The target was methionyl-tRNA formyltransferase from a bacterium of the Terrabacteria group, possibly just one domain of the enzyme. The site was a surface of helices and adjoining loops, and the binder was an antibody Fv, numbered sequentially along VH and VL. All structures and binding outcomes were computed, not measured in the lab.

Target sequence: MSKIIFMGTPDFSTSILEMLIEKEEVIAVVTQPDRPVGRKRVLTPPPVKQVAVAHQIPVYQPEKLVHSDELEQLLAMECDLIVTAAFGQLLPEQLLEHPRFWCCKRTRILIT

Starting design: VH: EVQLVQSGAEVKKPGASVKVSCKASGYTFTIATMYWVRQAPGQGLEWIGEIDPKNGNTNFNEKFKSRATLTVDTSTSTAYLELSSLRSEDTAVYYCARKTPHGYWGQGTLVTVSS VL: DIQMTQSPSSLSASVGDRVTITCKASQNVRRRLAWFQQKPGKAPKGLIYSARFLSSGVPSRFSGSGSGTDFTLTISSLQPEDFATYYCQQDFSEPLTFGQGTKVEIK

Folding the sequences together gives this model.
């Protein structure tokens, strides 16, 4: 079982997260902050957060990951892979180099 | 501020066991692996093993695997090293350290093994 | 087991000197290499992680470089508080192993 940090936000990323939860060990989820949605502007968790909470996986929602306290916490976690699917923020080099096997797998950061 | 505070010095006879504690503060205890290292007088650093406090999983240096036990108590944010069947060559300062990112070590615990 | 060999074992230098310490791994450890500083009677202190990133609070005169098997710690302008023993350590493969140390002394 690989230890995975998953980064993603929109609904279409949730199928990847659910597959990883089933087959591997997802130790943390990183997603965008809750945002007002709809005409009433109700503060709504991202779809990826909703899946993570349902599976009792710790969720990190920095406004900006670079220089954040969340980054320091993620760097303290040992992981084998970082998997991104439409997360929507730049990843600092320390995090890109953090996973044990990141260069042995081609499932990677989707940097927009 | 991250701090690791270890238990006090111990004097033991050969054949005895010792249990060293390491109380963590200033971070969420379960996010980071804790490792244990020893340093005999005038010598370098030797890795004993590590424990993942989230699930209790351990990995050991083979040299210590039969005699070392690593545990955690997440309710007190404390890690423990127990070393059994002590010999005089086990005399050393024992350190706990948060594995990643590096830079956070306990102050050390001197264990002296003598007749 | 991966052996870590530091060079030199000791060196003498003056305040203001550029100091370079090397660490060689017996097998490829990618960039999973850390540097520690230890003063007599004290616990080690982290300087560099992942071969090149400064640990929090470490002065910018310290730098690390390398990947694979050959690594370097550089102190660009040695200060009085830098006289200590320096260790490299790999965390790529268990058991985790340290170099034998490099003692930096006043000339």
């Amino acid at each position: 079982m690989s230890k995975i940090i998953f980064m993603g936000t929109p609904d279409f990323s949730t199928s990847i997260l659910e597959m990883l939860i089933e087959k591997e060990e997802v130790i943390a989820v990183v997603t965008q902050p809750d945002r007002p949605v709809g005409r009433k502007r109700v503060l709504t968790p991202p779809p990826v957060k909703q899946v993570a909470v349902a599976h009792q996986i710790p969720v990190y929602q920095p406004e900006k990951l670079v220089h954040s306290d969340e980054l320091e916490q993620l760097l303290a976690m040992e992981c084998d892979l970082i998997v991104t699917a439409a997360f929507g923020q730049l990843l600092p080099e320390q995090l890109l180099e953090h996973p044990r096997f990141w260069c042995c797998k081609r499932t990677r950061i989707l940097i927009t | 501020e991250v701090q690791l505070v270890q238990s006090g010095a111990e004097v033991k006879k050969p054949g005895a066991s010792v249990k060293v504690s390491c109380k963590a503060s200033g971070y969420t205890f379960t996010i980071a692996t804790m490792y244990w290292v020893r340093q005999a007088p005038g010598q370098g650093l030797e890795w004993i093993g590590e424990i993942d406090p989230k699930n209790g999983n351990t990995n050991f240096n083979e040299k210590f695997k039969s005699r070392a036990t690593l545990t955690v108590d997440t309710s007190t944010s404390t890690a423990y090293l127990e070393l059994s069947s002590l010999r005089s060559e086990d005399t050393a300062v024992y350190y706990c350290a948060r594995k990643t990112p590096h830079g956070y070590w306990g102050q050390g615990t001197l264990v002296t093994v003598s007749s | 087991d991966i052996q870590m060999t530091q060079s030199p074992s000791s060196l003498s230098a003056s305040v203001g000197d550029r100091v370079t310490i090397t660490c060689k791994a017996s097998q490829n450890v990618r960039r999973r290499l850390a540097w520690f500083q230890q003063k007599p009677g004290k616990a080690p202190k982290g300087l560099i992680y992942s071969a090149r990133f400064l640990s929090s609070g470490v002065p910018s005169r310290f730098s690390g470089s390398g990947s694979g098997t050959d690594f370097t710690l550089t102190i660009s302008s040695l200060q009085p508080e830098d006289f200590a023993t320096y260790y490299c350590q790999q965390d790529f493969s268990e058991p985790l192993t340290f170099g034998q140390g490099t003692k930096v002394e006043i000339k």

Residues labelled VH or VL belong to the binder, and all others to the target. Initially, VH faced the stretch from Gln73 to Glu78, while VL faced Glu93 to Arg100.

The first mutant combined VH Thr100→Gln, VL Arg31→Lys and VL Ser50→Thr. Its predicted affinity improved, and it became the best design so far. VH Gln100 lost the threonine's hydrogen bonding to the Leu75 and Ala76 backbone. However, VL Lys31 kept the salt bridge to Glu97, and both it and VL Thr50 now lay against that glutamate. VL Phe92 also met Arg100. A closer fit around Glu97 may have outweighed the loss.

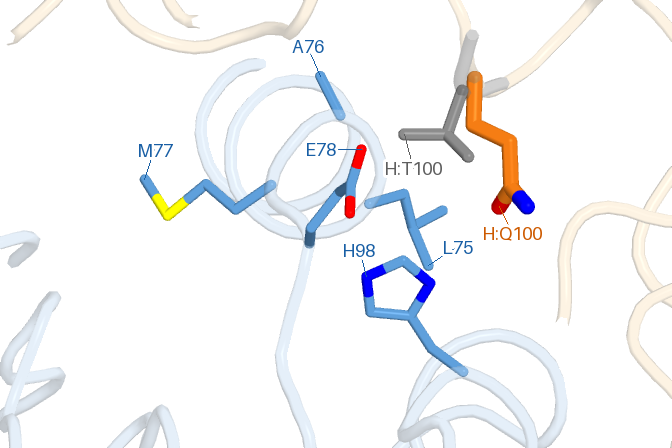
VH Thr100→Gln near Leu75, Ala76 and His98, with the old side chain gray, the new one orange and target residues blue. Throughout, dashed lines are the polar contacts of just the one model drawn; a bond that most other predictions lack is treated as absent in the text.

When VH Ala32→Phe, VH Lys54→Phe and VL Arg52→His were introduced, predicted binding declined sharply. The mutant could not be placed reliably. VH Ala32 had rested against Ala76, perhaps leaving no room for a ring, while VH Lys54 had only grazed Ile27. A short, mostly neutral histidine was unlikely to replace the salt bridges from VL Arg52 to Glu93 and Glu97.

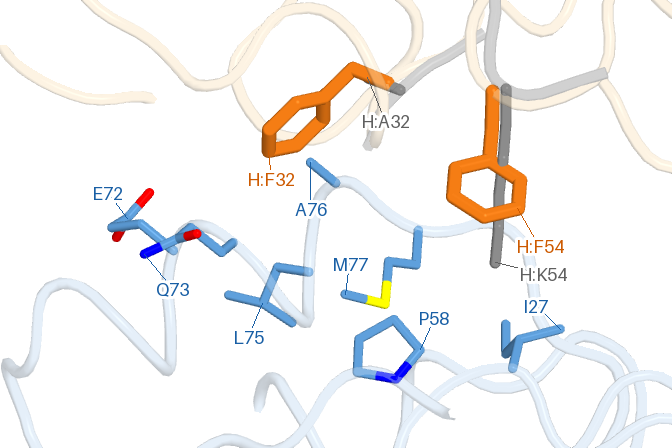
VH Ala32→Phe and Lys54→Phe overlaid on the earlier pose, near Ile27, Gln73 and Ala76.

Predicted affinity for the VL Arg30→Ser and VL Arg32→Gly mutant went down steeply. Glycine could not supply the hydrogen bond from VL Arg32 to the His98 backbone, and serine lost the slight contact with Arg100 and Phe101. The binder shifted and VL Phe92 left Arg100, suggesting that one or both arginines had steadied this edge.

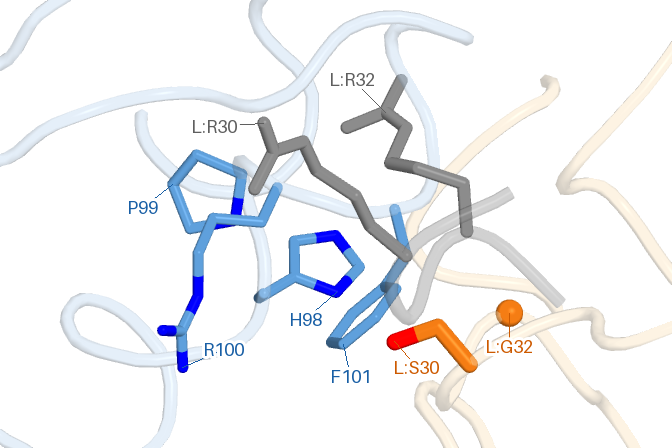
VL Arg30→Ser and Arg32→Gly beside His98, Arg100 and Phe101.

With VH Arg98→Glu, VH Gln100→Leu and VL Arg30→Ile, the binder likely ranked far below the best design so far. No dependable pose emerged. All three original residues had touched the target only lightly, so lost contacts explained little, although a new negative charge may have suited this acidic site poorly.

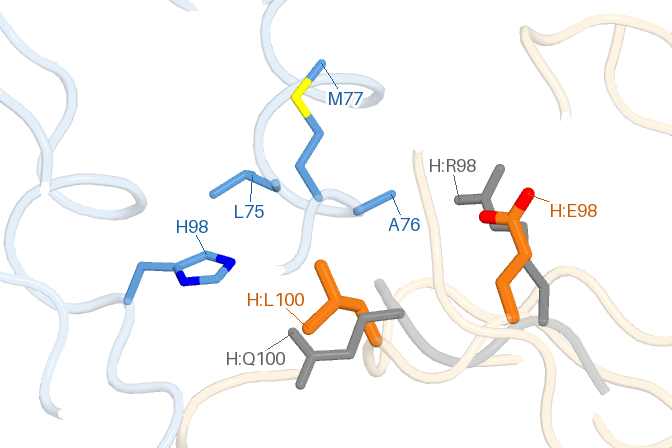
VH Arg98→Glu and Gln100→Leu near Leu75, Ala76 and His98.

For VH Ile31→Val with VL Phe53→Ile, predicted affinity was severely compromised, and the pose became uncertain. VH Ile31 had leaned on Gln73 and Ala76, while VL Phe53 had covered Glu93, Gln94 and Glu97. Both replacements remained hydrophobic but may have been too small.

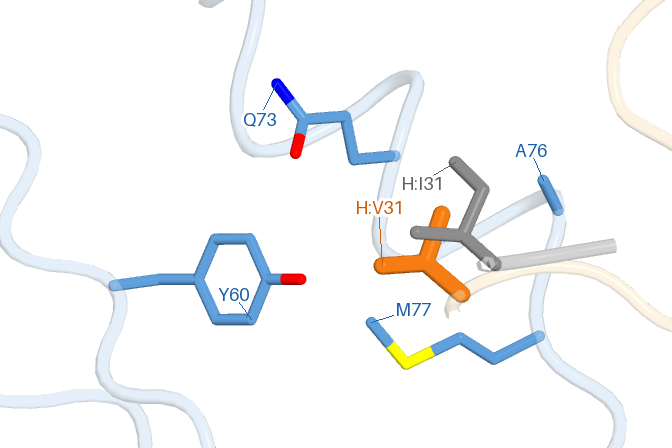
VH Ile31→Val beside Gln73 and Ala76.

When VH Ile31→Leu, VL Arg30→Tyr and VL Phe53→Met were introduced, modelled binding fell sharply, again without a trustworthy pose. Leucine matched isoleucine in size but branched differently, and methionine lacked the ring's flat face. Shape may therefore have mattered, though the tyrosine near Arg100 and Phe101 could also have contributed.

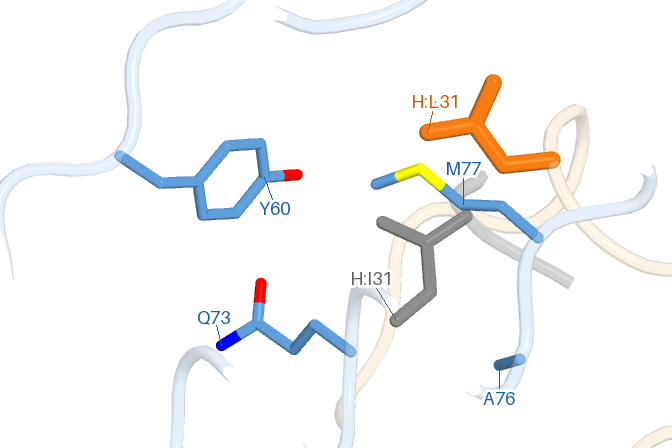
VH Ile31→Leu beside Gln73, Ala76 and Met77.

Predicted affinity for VH Thr28→Tyr with VL Phe53→Ile dropped a long way, leaving the binder's position unresolved. VH Thr28 had merely brushed Gln73. VL Ile53 had now appeared in two poor mutants with different partners, which pointed toward the missing ring without proving it responsible.

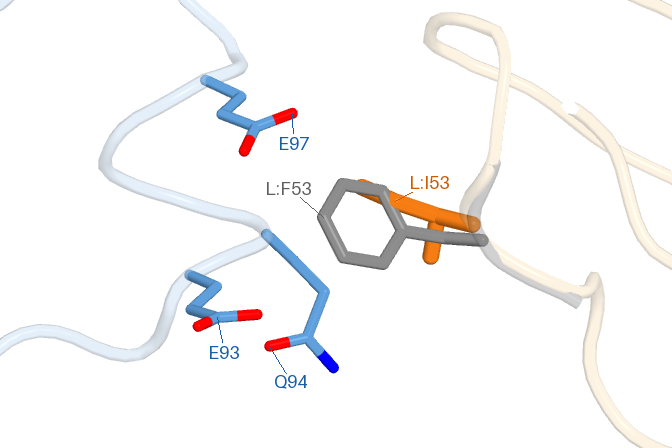
VL Phe53→Ile overlaid on the earlier pose, beside Glu93, Gln94 and Glu97.

With VH Thr33→Ser, VH His102→Phe and VL Lys31→Arg, the mutant was expected to bind far more weakly. No reliable complex was found. Phenylalanine could not reproduce the hydrogen bond from VH His102 to Glu72, a plausible cause. VH Thr33 had made little contact with Glu78, and VL Arg31 had paired with Glu97 in the starting design.

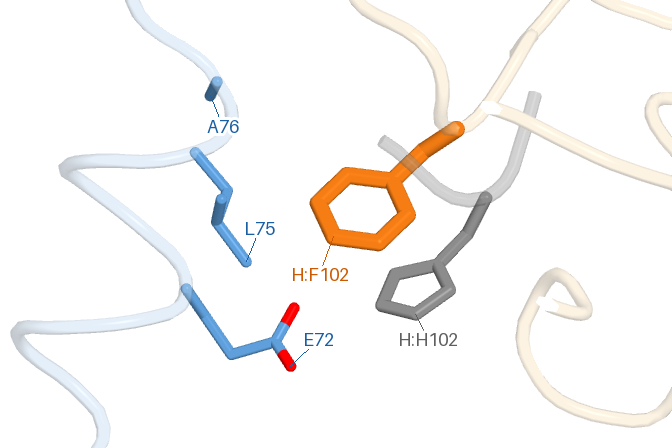
VH His102→Phe near Glu72, Leu75 and Ala76.

For VH Thr28→Val, VL Arg52→His and VL Phe53→Ala, computed affinity was greatly reduced, with no credible placement. The VH change was peripheral, whereas the VL changes removed both a charge and a broad surface facing Glu93 and Glu97, probably the greater cost.

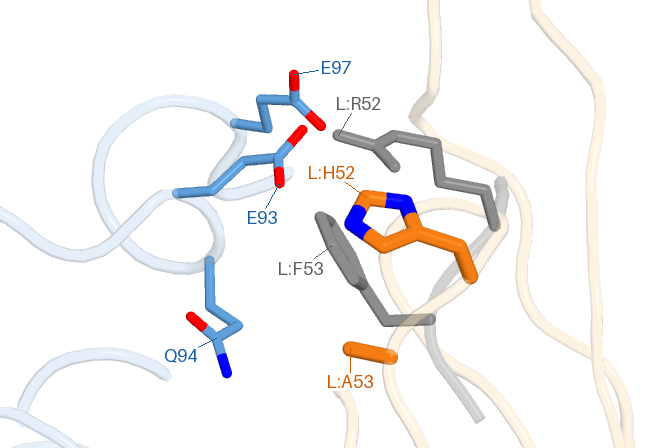
VL Arg52→His and Phe53→Ala beside Glu93, Gln94 and Glu97.

When VH Gln100→Ile, VL Arg52→Lys and VL Phe92→Tyr were introduced, predicted binding declined. VL Lys52 preserved the salt bridges, and VH Ile100 fitted against Ala76 and His98. But VL Tyr92 lost the phenylalanine's contacts with Arg100 and Phe101, including a backbone hydrogen bond. VH Pro101 also left Leu75, and VH His102 lost its bond to Glu72. These losses apparently outweighed the new hydrophobic contacts.

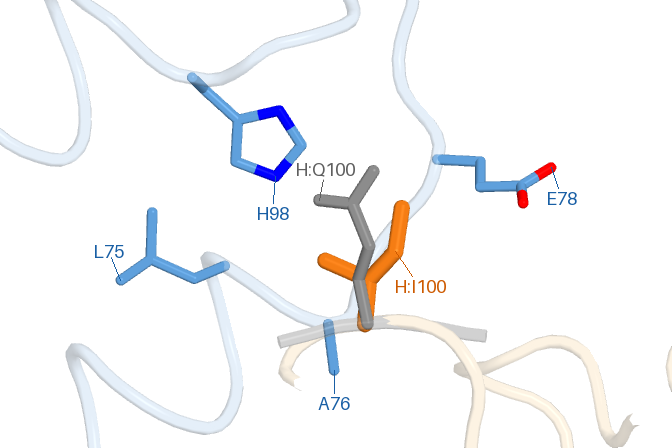
VH Gln100→Ile among Leu75, Ala76 and His98.

Predicted affinity for the VH His102→Met, VL Arg32→Gly and VL Arg52→Val mutant went down drastically, and no pose could be trusted. The changes removed the polar groups that had engaged Glu72, the His98 backbone, Glu93 and Glu97, so no single loss could be blamed.

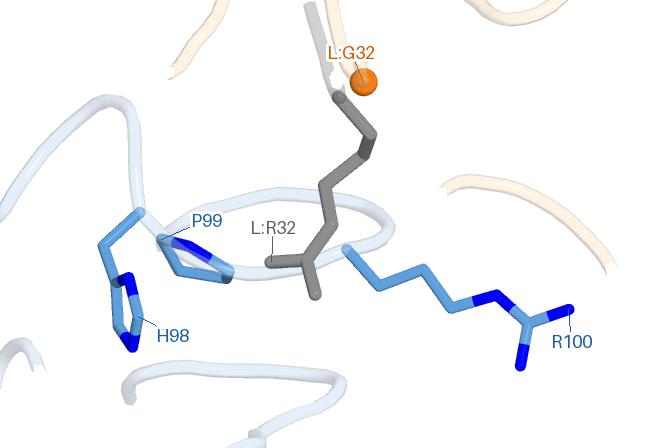
VL Arg32→Gly overlaid on the earlier pose, near His98, Pro99 and Arg100.

With VH Lys99→Asn, VL Arg52→Tyr and VL Phe53→His, the binder likely ranked far below the best design so far. Its placement was doubtful. The positive charges facing Glu78, Glu93 and Glu97 were removed together, and a smaller, polar ring replaced the phenylalanine. Neutral side chains presumably complemented these glutamates poorly.

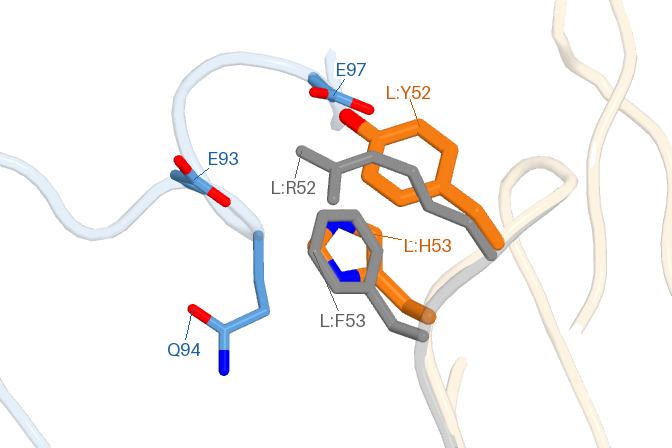
VL Arg52→Tyr and Phe53→His overlaid on the earlier pose, beside Glu93, Gln94 and Glu97.

For VH Thr33→Asn with VL Asp91→Ser, predicted affinity improved, and both changes were kept. VH Asn33 only skimmed Glu78, as threonine had, and neither residue at VL 91 made lasting target contact. However, VL Arg32 gained a salt bridge to Glu78. Removing the aspartate may have freed that arginine or eased repulsion from the target.

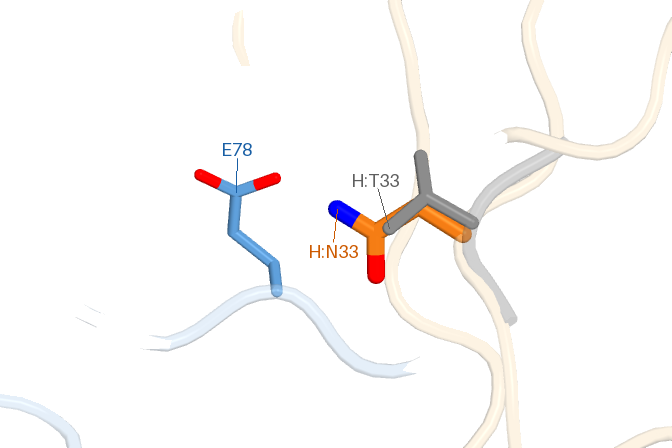
VH Thr33→Asn beside Glu78.

When VH Glu50→Arg, VH Lys99→Arg and VL Glu94→Asp were added to that design, predicted binding improved again, and all were carried forward. VH Arg99 retained the salt bridge to Glu78, while VH Asn33 now hydrogen-bonded to it and VH Tyr35 closed against it. VL Arg32 gave up its bridge. VH 50 and VL 94 made no steady target contact before or after, although the charge reversal at VH 50 may have favored Glu78 from a distance.

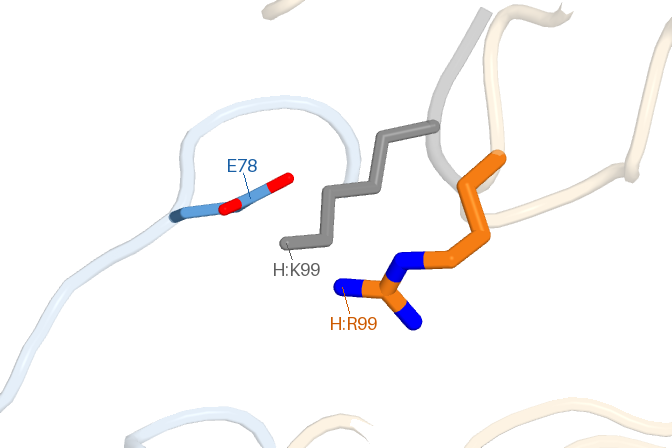
VH Lys99→Arg beside Glu78.

Predicted affinity for VL Lys31→Val with VL Phe53→Leu went down sharply. VL Val31 still touched Glu97 but could not form a salt bridge, and VL Leu53 reached only Gln94. A new hydrogen bond from VL Arg32 to the Glu97 backbone apparently did not compensate.

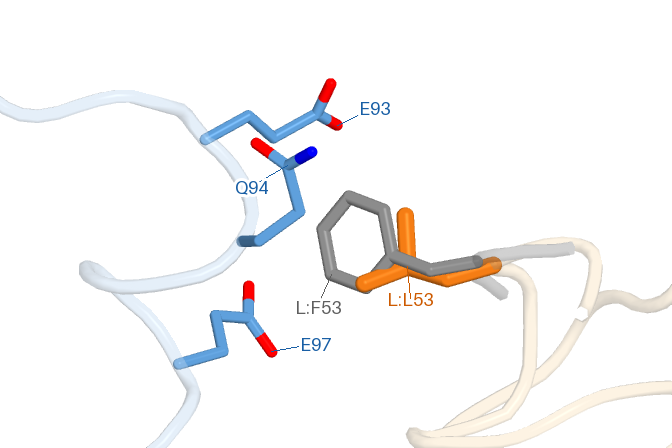
VL Lys31→Val's companion change, VL Phe53→Leu, beside Glu93, Gln94 and Glu97.

The best design overall carried Asn33, Arg50, Arg99 and Gln100 in VH, and Lys31, Thr50, Ser91 and Asp94 in VL. It was predicted to bind far better than the starting design, with a confidently modelled interface.

Final design: VH: EVQLVQSGAEVKKPGASVKVSCKASGYTFTIANMYWVRQAPGQGLEWIGRIDPKNGNTNFNEKFKSRATLTVDTSTSTAYLELSSLRSEDTAVYYCARRQPHGYWGQGTLVTVSS VL: DIQMTQSPSSLSASVGDRVTITCKASQNVRKRLAWFQQKPGKAPKGLIYTARFLSSGVPSRFSGSGSGTDFTLTISSLQPEDFATYYCQQSFSDPLTFGQGTKVEIK

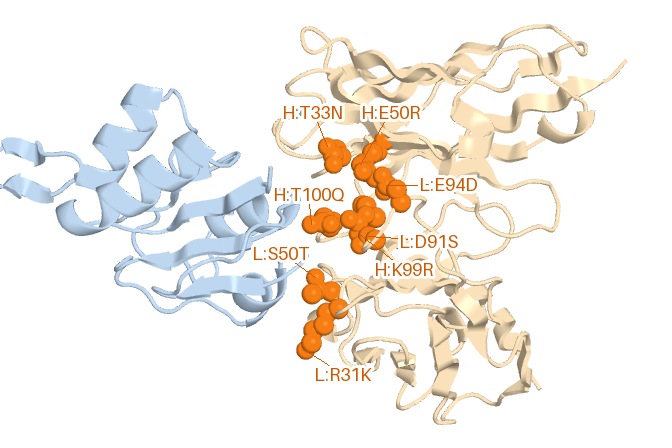
The final complex, with the target pale blue, the binder pale orange and side chains differing from the start as orange spheres.

No change was tested alone, so the lessons for individual positions remained inferences. The predictions favored positive charges and hydrogen-bond donors against the target's glutamates: VH Arg99, Asn33 and Tyr35 around Glu78, VH His102 at Glu72, VL Lys31 at Glu97, and VL Arg52 across Glu93 and Glu97. They also favored VL Arg32 reaching the His98 backbone and VH Gln100, which in the final design bonded to the Leu75 backbone.

The preferred nonpolar contacts came from VH Ile31, a small VH Ala32 and VH Pro101 around Ala76, and from phenylalanines at VL 53 and VL 92. The predictions argued against neutralizing the charges facing the glutamates, stripping the side chain from VL 32, or replacing VL Phe53, since every mutant that did so fared far worse.